User: The target is the C-type lysozyme inhibitor domain-containing protein from Thiolapillus brandeum.

Target sequence, possibly a single domain: MIRKGLPILALAALMGGCSAMPPARQIHYRCDNDYPLRVELDGQQARIHLHDRTLVLPRRPDMKGERYVSDDRQQLFLRKGDQAVLAVSAGHGILRCTEVP

Starting nanobody, numbered sequentially along the chain: QVQLVESGGGVVQPGRSLRLSCAASGSISSIKVMGWYRQAPGKQRELVASINILLELLNYADSVKGRFTISRDNSKNTMYLQMNSLKPEDTAVYYCYASLSDGNIFKKTEEKKYWGQGTQVTVSS

The two are predicted to dock like this:
């Protein structure tokens, strides 16, 4: 048995007594044309799951509102309340979204 | 009810720079997008660069990315296009435009655009 492994197991038995790493928030949106959007927020970036790929956009606290913007400023995810806007590529329109439960 | 006036065009040698300006007047509070199109002789008008004003989102054609920079001043009534490393294929009439809609990627609604008169840019030895 052994001696040194047991203290670690006892810590695990304390039920989330591990350091509290908050999970990334997962938010679901319904967007224009009923397009589904799933977004994960971790305080540093947004991971935006599209049907064919995931965009990773850094948070920009120096800009107005809750913005996640690519370095070249061509991609953007903006949240306000239960509303959001996504722009995924240059020269295209935007996707307007509403949070769903 | 939006009027746009371009300036800053001219004739320059390859490798040099020009800065275009576009002054907007009229019902400018409703403008959501401003930008530049260009039209070379015998070609269709093509997008060069645009800015979504409230979102501060930039857009560049691939052929100018890294060489051209779109910006607005703090007064928000004048837009600029800085054109560096100019090439003969940049020769065209450059048109400022404004839109009251930032579009929707699923609806191909015809966007109403307001146009300036155009300013000639010629890149030639």

Model: All structures and binding effects here are computed estimates that only experiments could confirm.

User: The first trial is L57R + L58V, in the nanobody's CDR2. What happens?

Model: Neither leucine has known contacts, because the starting design cannot be placed reliably on the target. The variant is predicted to bind worse. Its placement is just as uncertain, so no contact explains the loss, and the starting design remains the template.

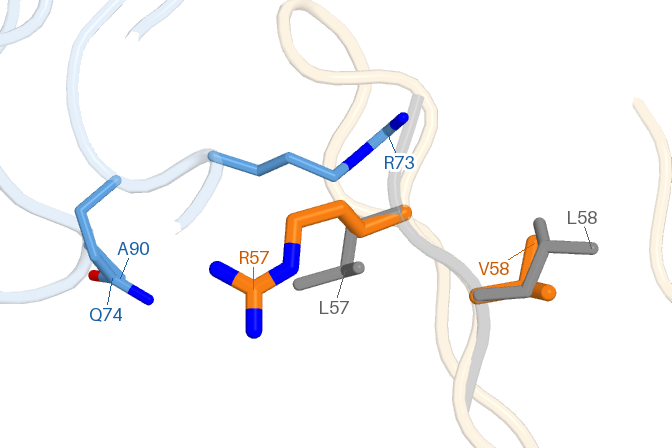
L57R + L58V in a tentative overlay near the target's R73, Q74 and A90, with old side chains gray, new ones orange and target residues blue. These views use one predicted model apiece and draw its polar contacts as dashes; the text goes by what most predictions agree on, which may be fewer bonds.

User: What about L58R + N104Q + F106P?

Model: These span CDR2 and CDR3, where the old residues have no established partners. Computed binding goes down. The variant also lacks a dependable position, and the three effects cannot be separated.

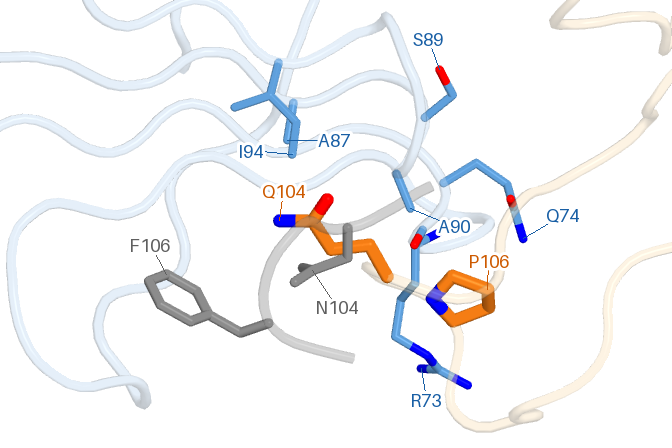
N104Q and F106P in a tentative overlay with target residues including R73, Q74 and I94.

User: And L57A + I105L?

Model: One shortens a CDR2 leucine and the other moves a branch in a CDR3 side chain, both with unknown contacts. The pair underperforms in silico. The structure stays too uncertain to say why.

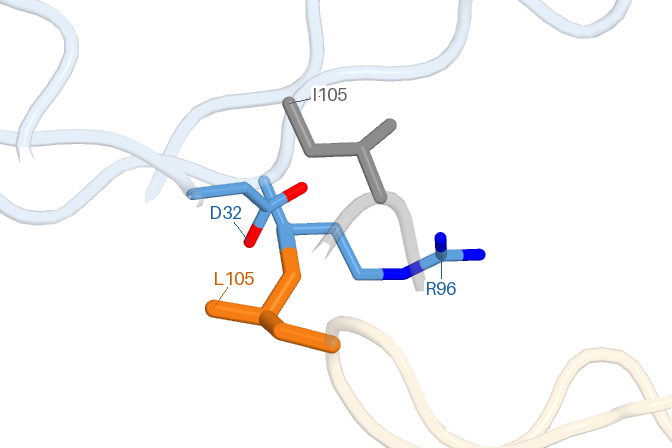
I105L in a tentative overlay with the target's D32 and R96.

User: How does D102E + I105P fare?

Model: This lengthens an acid and constrains the backbone in CDR3, at positions with no assigned partners. It is a predicted loss. Again no trustworthy binding arrangement emerges, so the template is unchanged.

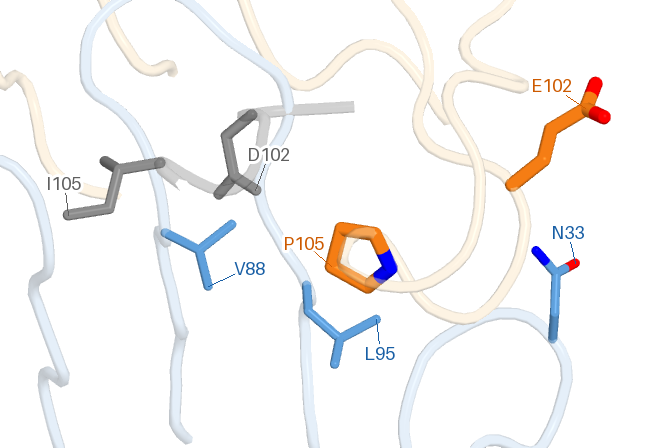
D102E + I105P in a tentative overlay with the target's N33, V88 and L95.

User: What does E56W do?

Model: It exchanges a CDR2 glutamate, whose contacts are unknown, for a large aromatic residue. Computed binding goes up, and this becomes the template. The complex now has a well-defined structure, in which W56 rests against the target's M63, V69 and R73 and its backbone hydrogen-bonds to R73. Methionine, valine and the hydrocarbon stretch of arginine probably offer a surface that suits an indole ring better than a carboxylate.

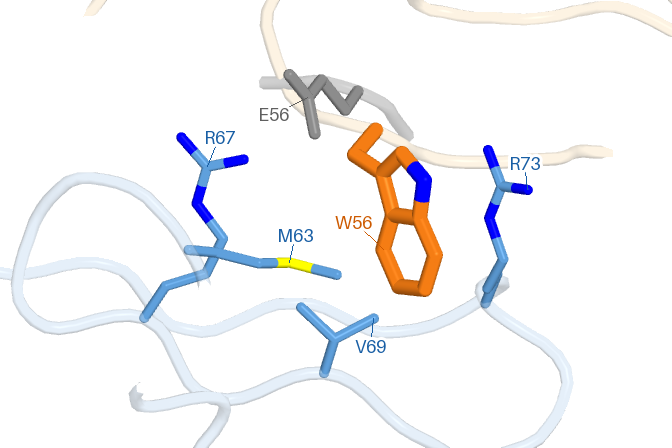
E56W with the target's M63, R67, V69 and R73.

User: Next is L58E + F106I.

Model: In the template, L58 lies against the target's R73, and their backbones share a hydrogen bond. F106 covers the target's L78, K80, Q83, A84 and V85. The variant is predicted to bind far worse and has no reliable placement. Losing either nonpolar contact could be responsible, but the pair does not distinguish them.

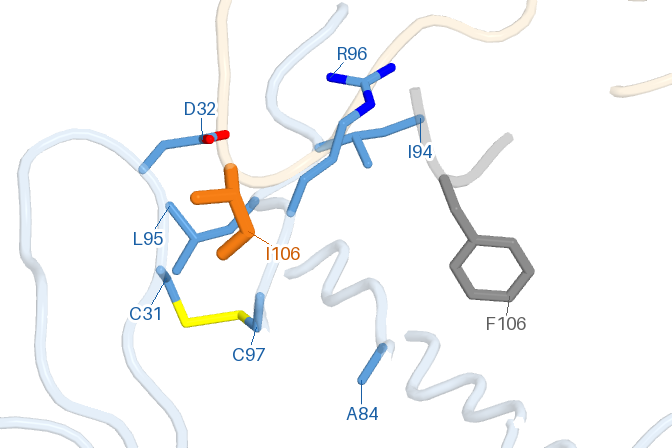
F106I superimposed on the template's pose, with target residues including A84, I94 and R96.

User: What about L54A alone?

Model: L54, in CDR2, only grazes the target's R67. The replacement is predicted to destabilize the complex, and the nanobody's position becomes uncertain. So faint a contact hardly explains that, though an effect on loop shape is possible.

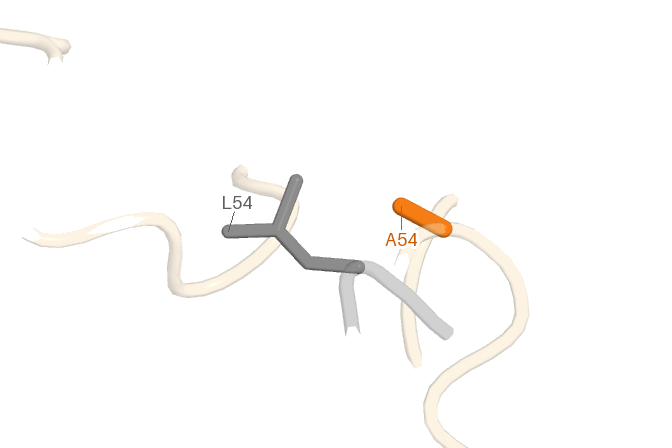
L54A, with no target residue close enough to be drawn.

User: And L54D + L57W?

Model: L54 has that light touch on R67, while L57 sits against the target's Q74, Q75 and L76. The pair brings a large predicted gain and becomes the template.

W57 hydrogen-bonds to the backbone of the target's Q74 and contacts Q74, A87, V88, G93 and I94. The backbone of D54 bonds to R67. The nanobody's framework Y60 now meets Q74 and makes a backbone hydrogen bond to S89, and its D62 replaces its N59 against the target's A90. W56 loses its hydrogen bond to R73.

Tryptophan plausibly helps by combining a broad nonpolar face with a hydrogen-bond donor. Aspartate may suit the positive charge near R67, though no salt bridge appears. Neither replacement can take the credit alone.

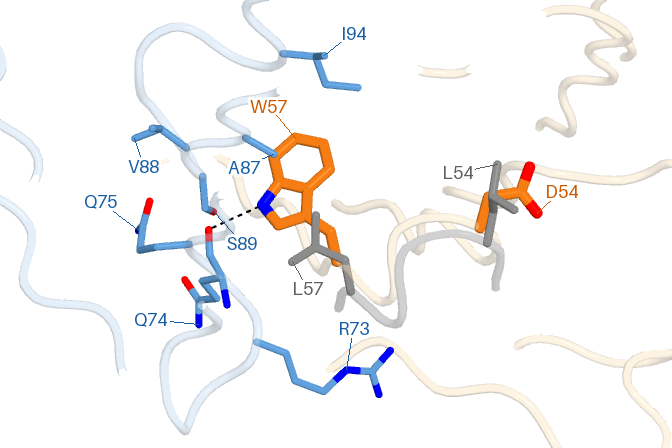
L54D + L57W with target residues including Q74, A87, V88 and I94.

User: How does W56D compare?

Model: W56 still lies on the target's M63, V69 and R73. Computed binding goes down sharply, and the predicted structure becomes unreliable. This agrees with the earlier glutamate: despite the nearby arginine, the site seems to favor a large nonpolar surface over an acid.

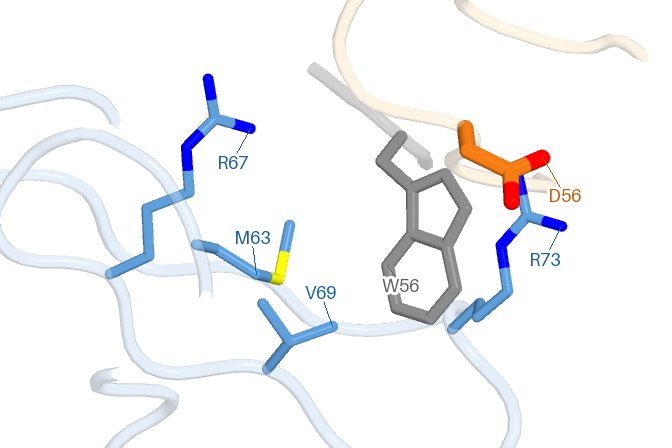
W56D superimposed on the template's pose, with the target's M63, R67, V69 and R73.

User: What happens with K108W?

Model: K108, in CDR3, leans on the target's R96. The variant underperforms in silico by a wide margin. The nanobody shifts, and W108 meets the target's H92 instead. Its D102, G103 and I105 gain contacts with the target's I94 or R96, but Y60 loses S89, D62 loses A90 and I105 loses L78. The bulky ring may not fit where the flexible lysine does, and the new contacts apparently fail to compensate.

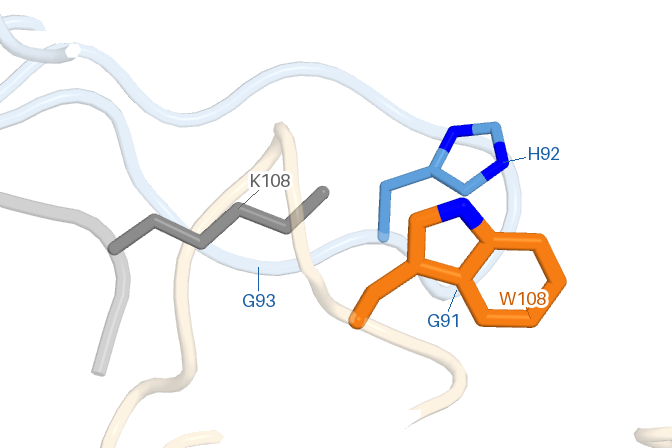
K108W in an overlay on the variant's pose, with the target's G91, H92 and G93.

User: And K107D, next door?

Model: The backbone of K107 hydrogen-bonds to the target's R96. Reversing the charge is predicted to weaken binding, so the template stays. D107 only brushes Q83 and R96, the hydrogen bond is gone, and the nanobody's W57 loses the target's V88 and G93. An acid near arginine sounds attractive, but here it may disturb how the loop sits.

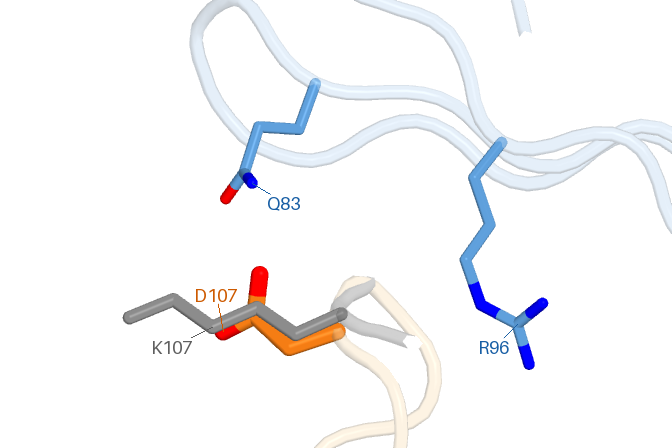
K107D with the target's Q83 and R96.

User: What about L58N + F106Y?

Model: L58 keeps its side-chain contact and backbone bond with the target's R73. F106 spans the target's L78, R79, K80, Q83, A84 and V85. The result is a large predicted loss, with no settled placement. Both replacements add polarity at nonpolar contacts, so either might be costly, and tyrosine cannot be judged separately.

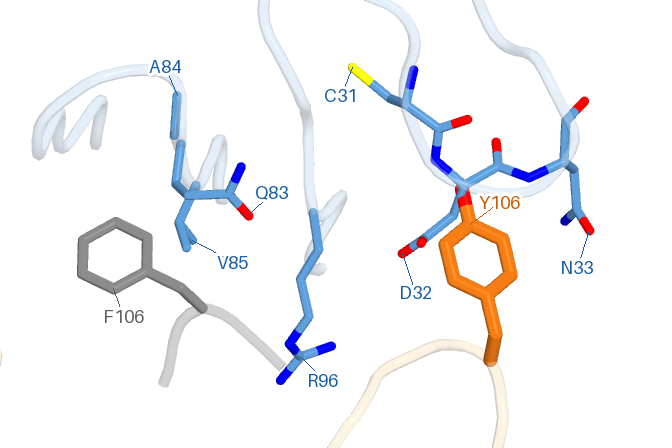
F106Y superimposed on the template's pose, with target residues including Q83, A84 and V85.

User: How does D54Q + L58Q + F106Y do?

Model: This alters the same two contacts, along with D54, whose backbone bonds to the target's R67. It is predicted to destabilize the complex severely, leaving the binding arrangement unclear. Losing the aspartate's charge might contribute, but the other two replacements obscure its role.

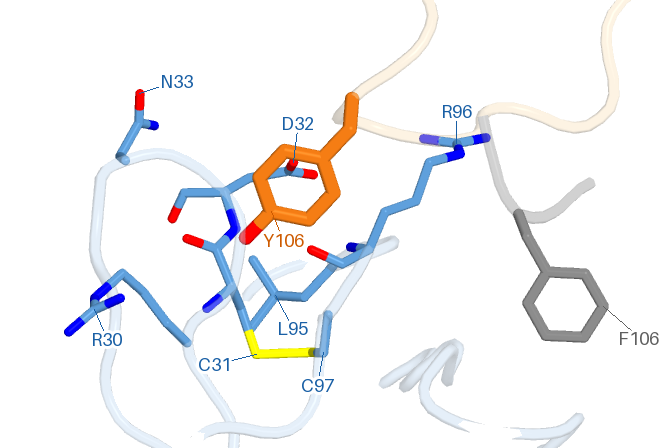
F106Y from the triple variant, superimposed on the template's pose, with target residues including D32, L95 and R96.

User: What does L58G do by itself?

Model: It removes the side chain that lies against the target's R73, while keeping the backbone atoms that bond to it. Computed binding goes down steeply, and the nanobody can no longer be placed with confidence. This isolates position 58. Leucine probably supplies both nonpolar contact and a steadier backbone, which would fit the predicted losses of the combinations that replace it.

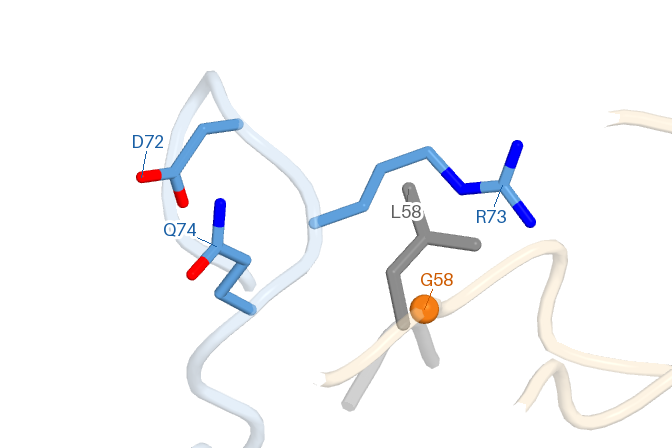
L58G superimposed on the template's pose, with the target's D72, R73 and Q74.

User: And N52D + S101G + I105P?

Model: N52, in CDR2, just reaches the target's I94. In CDR3, S101 has no consistent partner, while I105 contacts the target's L78 and bonds through its backbone to R96. The variant outperforms the template in silico and replaces it.

D52 still only skims I94, G101 has no steady contact, and P105 keeps L78 without the bond to R96. The nanobody's L55 gains the target's V85 and its W57 gains S89, while D62 leaves A90. These modest changes do not clearly explain the gain, though glycine and proline may help shape CDR3. I105P also belongs to an earlier predicted loss, with a different template and partner, so its own contribution is unresolved.

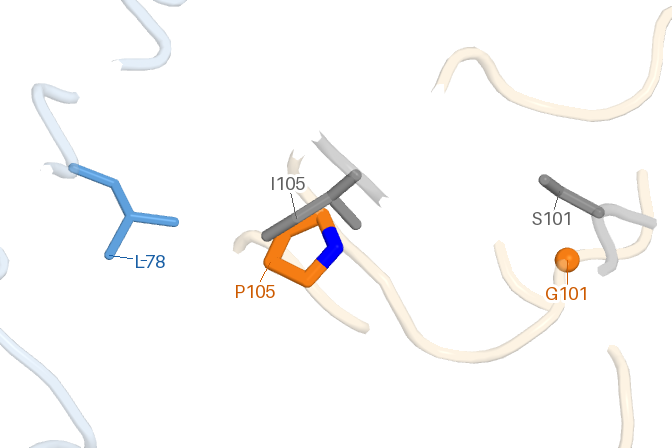
S101G and I105P with the target's L78.

User: What about L58D + K107Y + T109K?

Model: L58 still holds the target's R73 through side chain and backbone, while K107 and T109 in CDR3 make only glancing contact with R96. The variant is predicted to bind much worse and has no dependable structure on the target. Given the glycine result, losing leucine could be enough, but the CDR3 replacements may add to it.

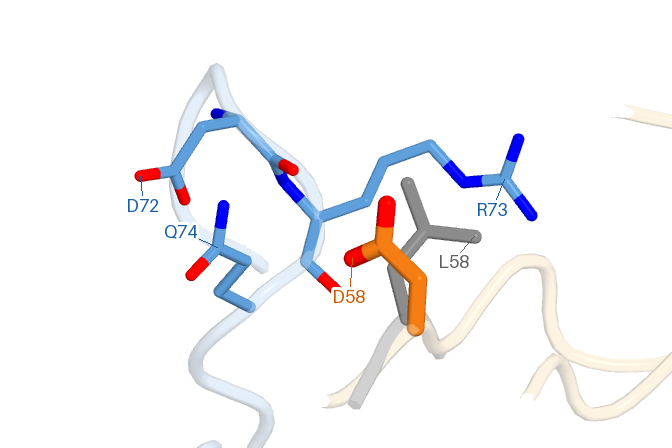
L58D superimposed on the template's pose, with the target's D72, R73 and Q74.

User: Which design comes out best, and what does this target want from a binder?

Model: The best carries N52D + L54D + E56W + L57W + S101G + I105P. It is predicted to bind far better than the start, with a confidently modelled interface.

Final sequence: QVQLVESGGGVVQPGRSLRLSCAASGSISSIKVMGWYRQAPGKQRELVASIDIDLWWLNYADSVKGRFTISRDNSKNTMYLQMNSLKPEDTAVYYCYASLGDGNPFKKTEEKKYWGQGTQVTVSS

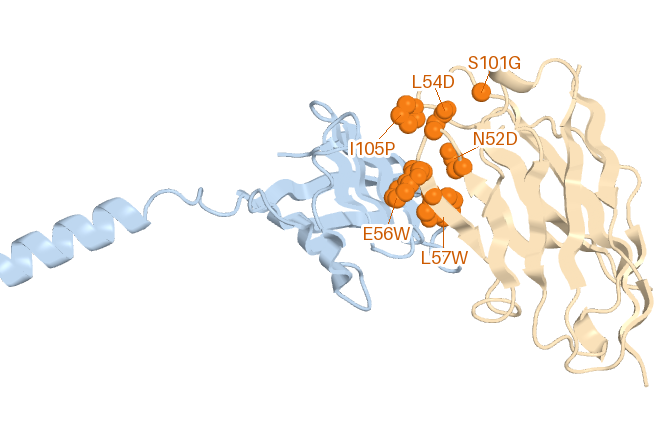
The final complex, with the target pale blue, the nanobody pale orange and side chains that differ from the start as orange spheres.

The predictions favor a CDR2 that combines large nonpolar side chains with backbone hydrogen bonds. The best-supported choices are tryptophan at 56, against the target's M63, V69 and R73, and leucine at 58, against R73. W57, favored together with D54, reaches from the target's Q74 across A87, V88, S89, G93 and I94. The nanobody's L55 covers L76, V85 and I94. The backbones of D54 and L55 bond to the target's R67, while N59 and Y60 add hydrogen bonds to A90 and S89.

In CDR3, the predictions favor keeping F106 on the target's strands around L78 to K80 and Q83 to V85, although it is never replaced alone. P105 adds contact with L78, and lysines are preferred at 107 and 108, near R96.

They disfavor acids at 56 and 107, alanine at 54, glycine at 58 and tryptophan at 108. Every combination that replaces L58 is also a predicted loss. Despite its arginines, this surface appears to reward nonpolar contact and well-placed backbone more reliably than added negative charge.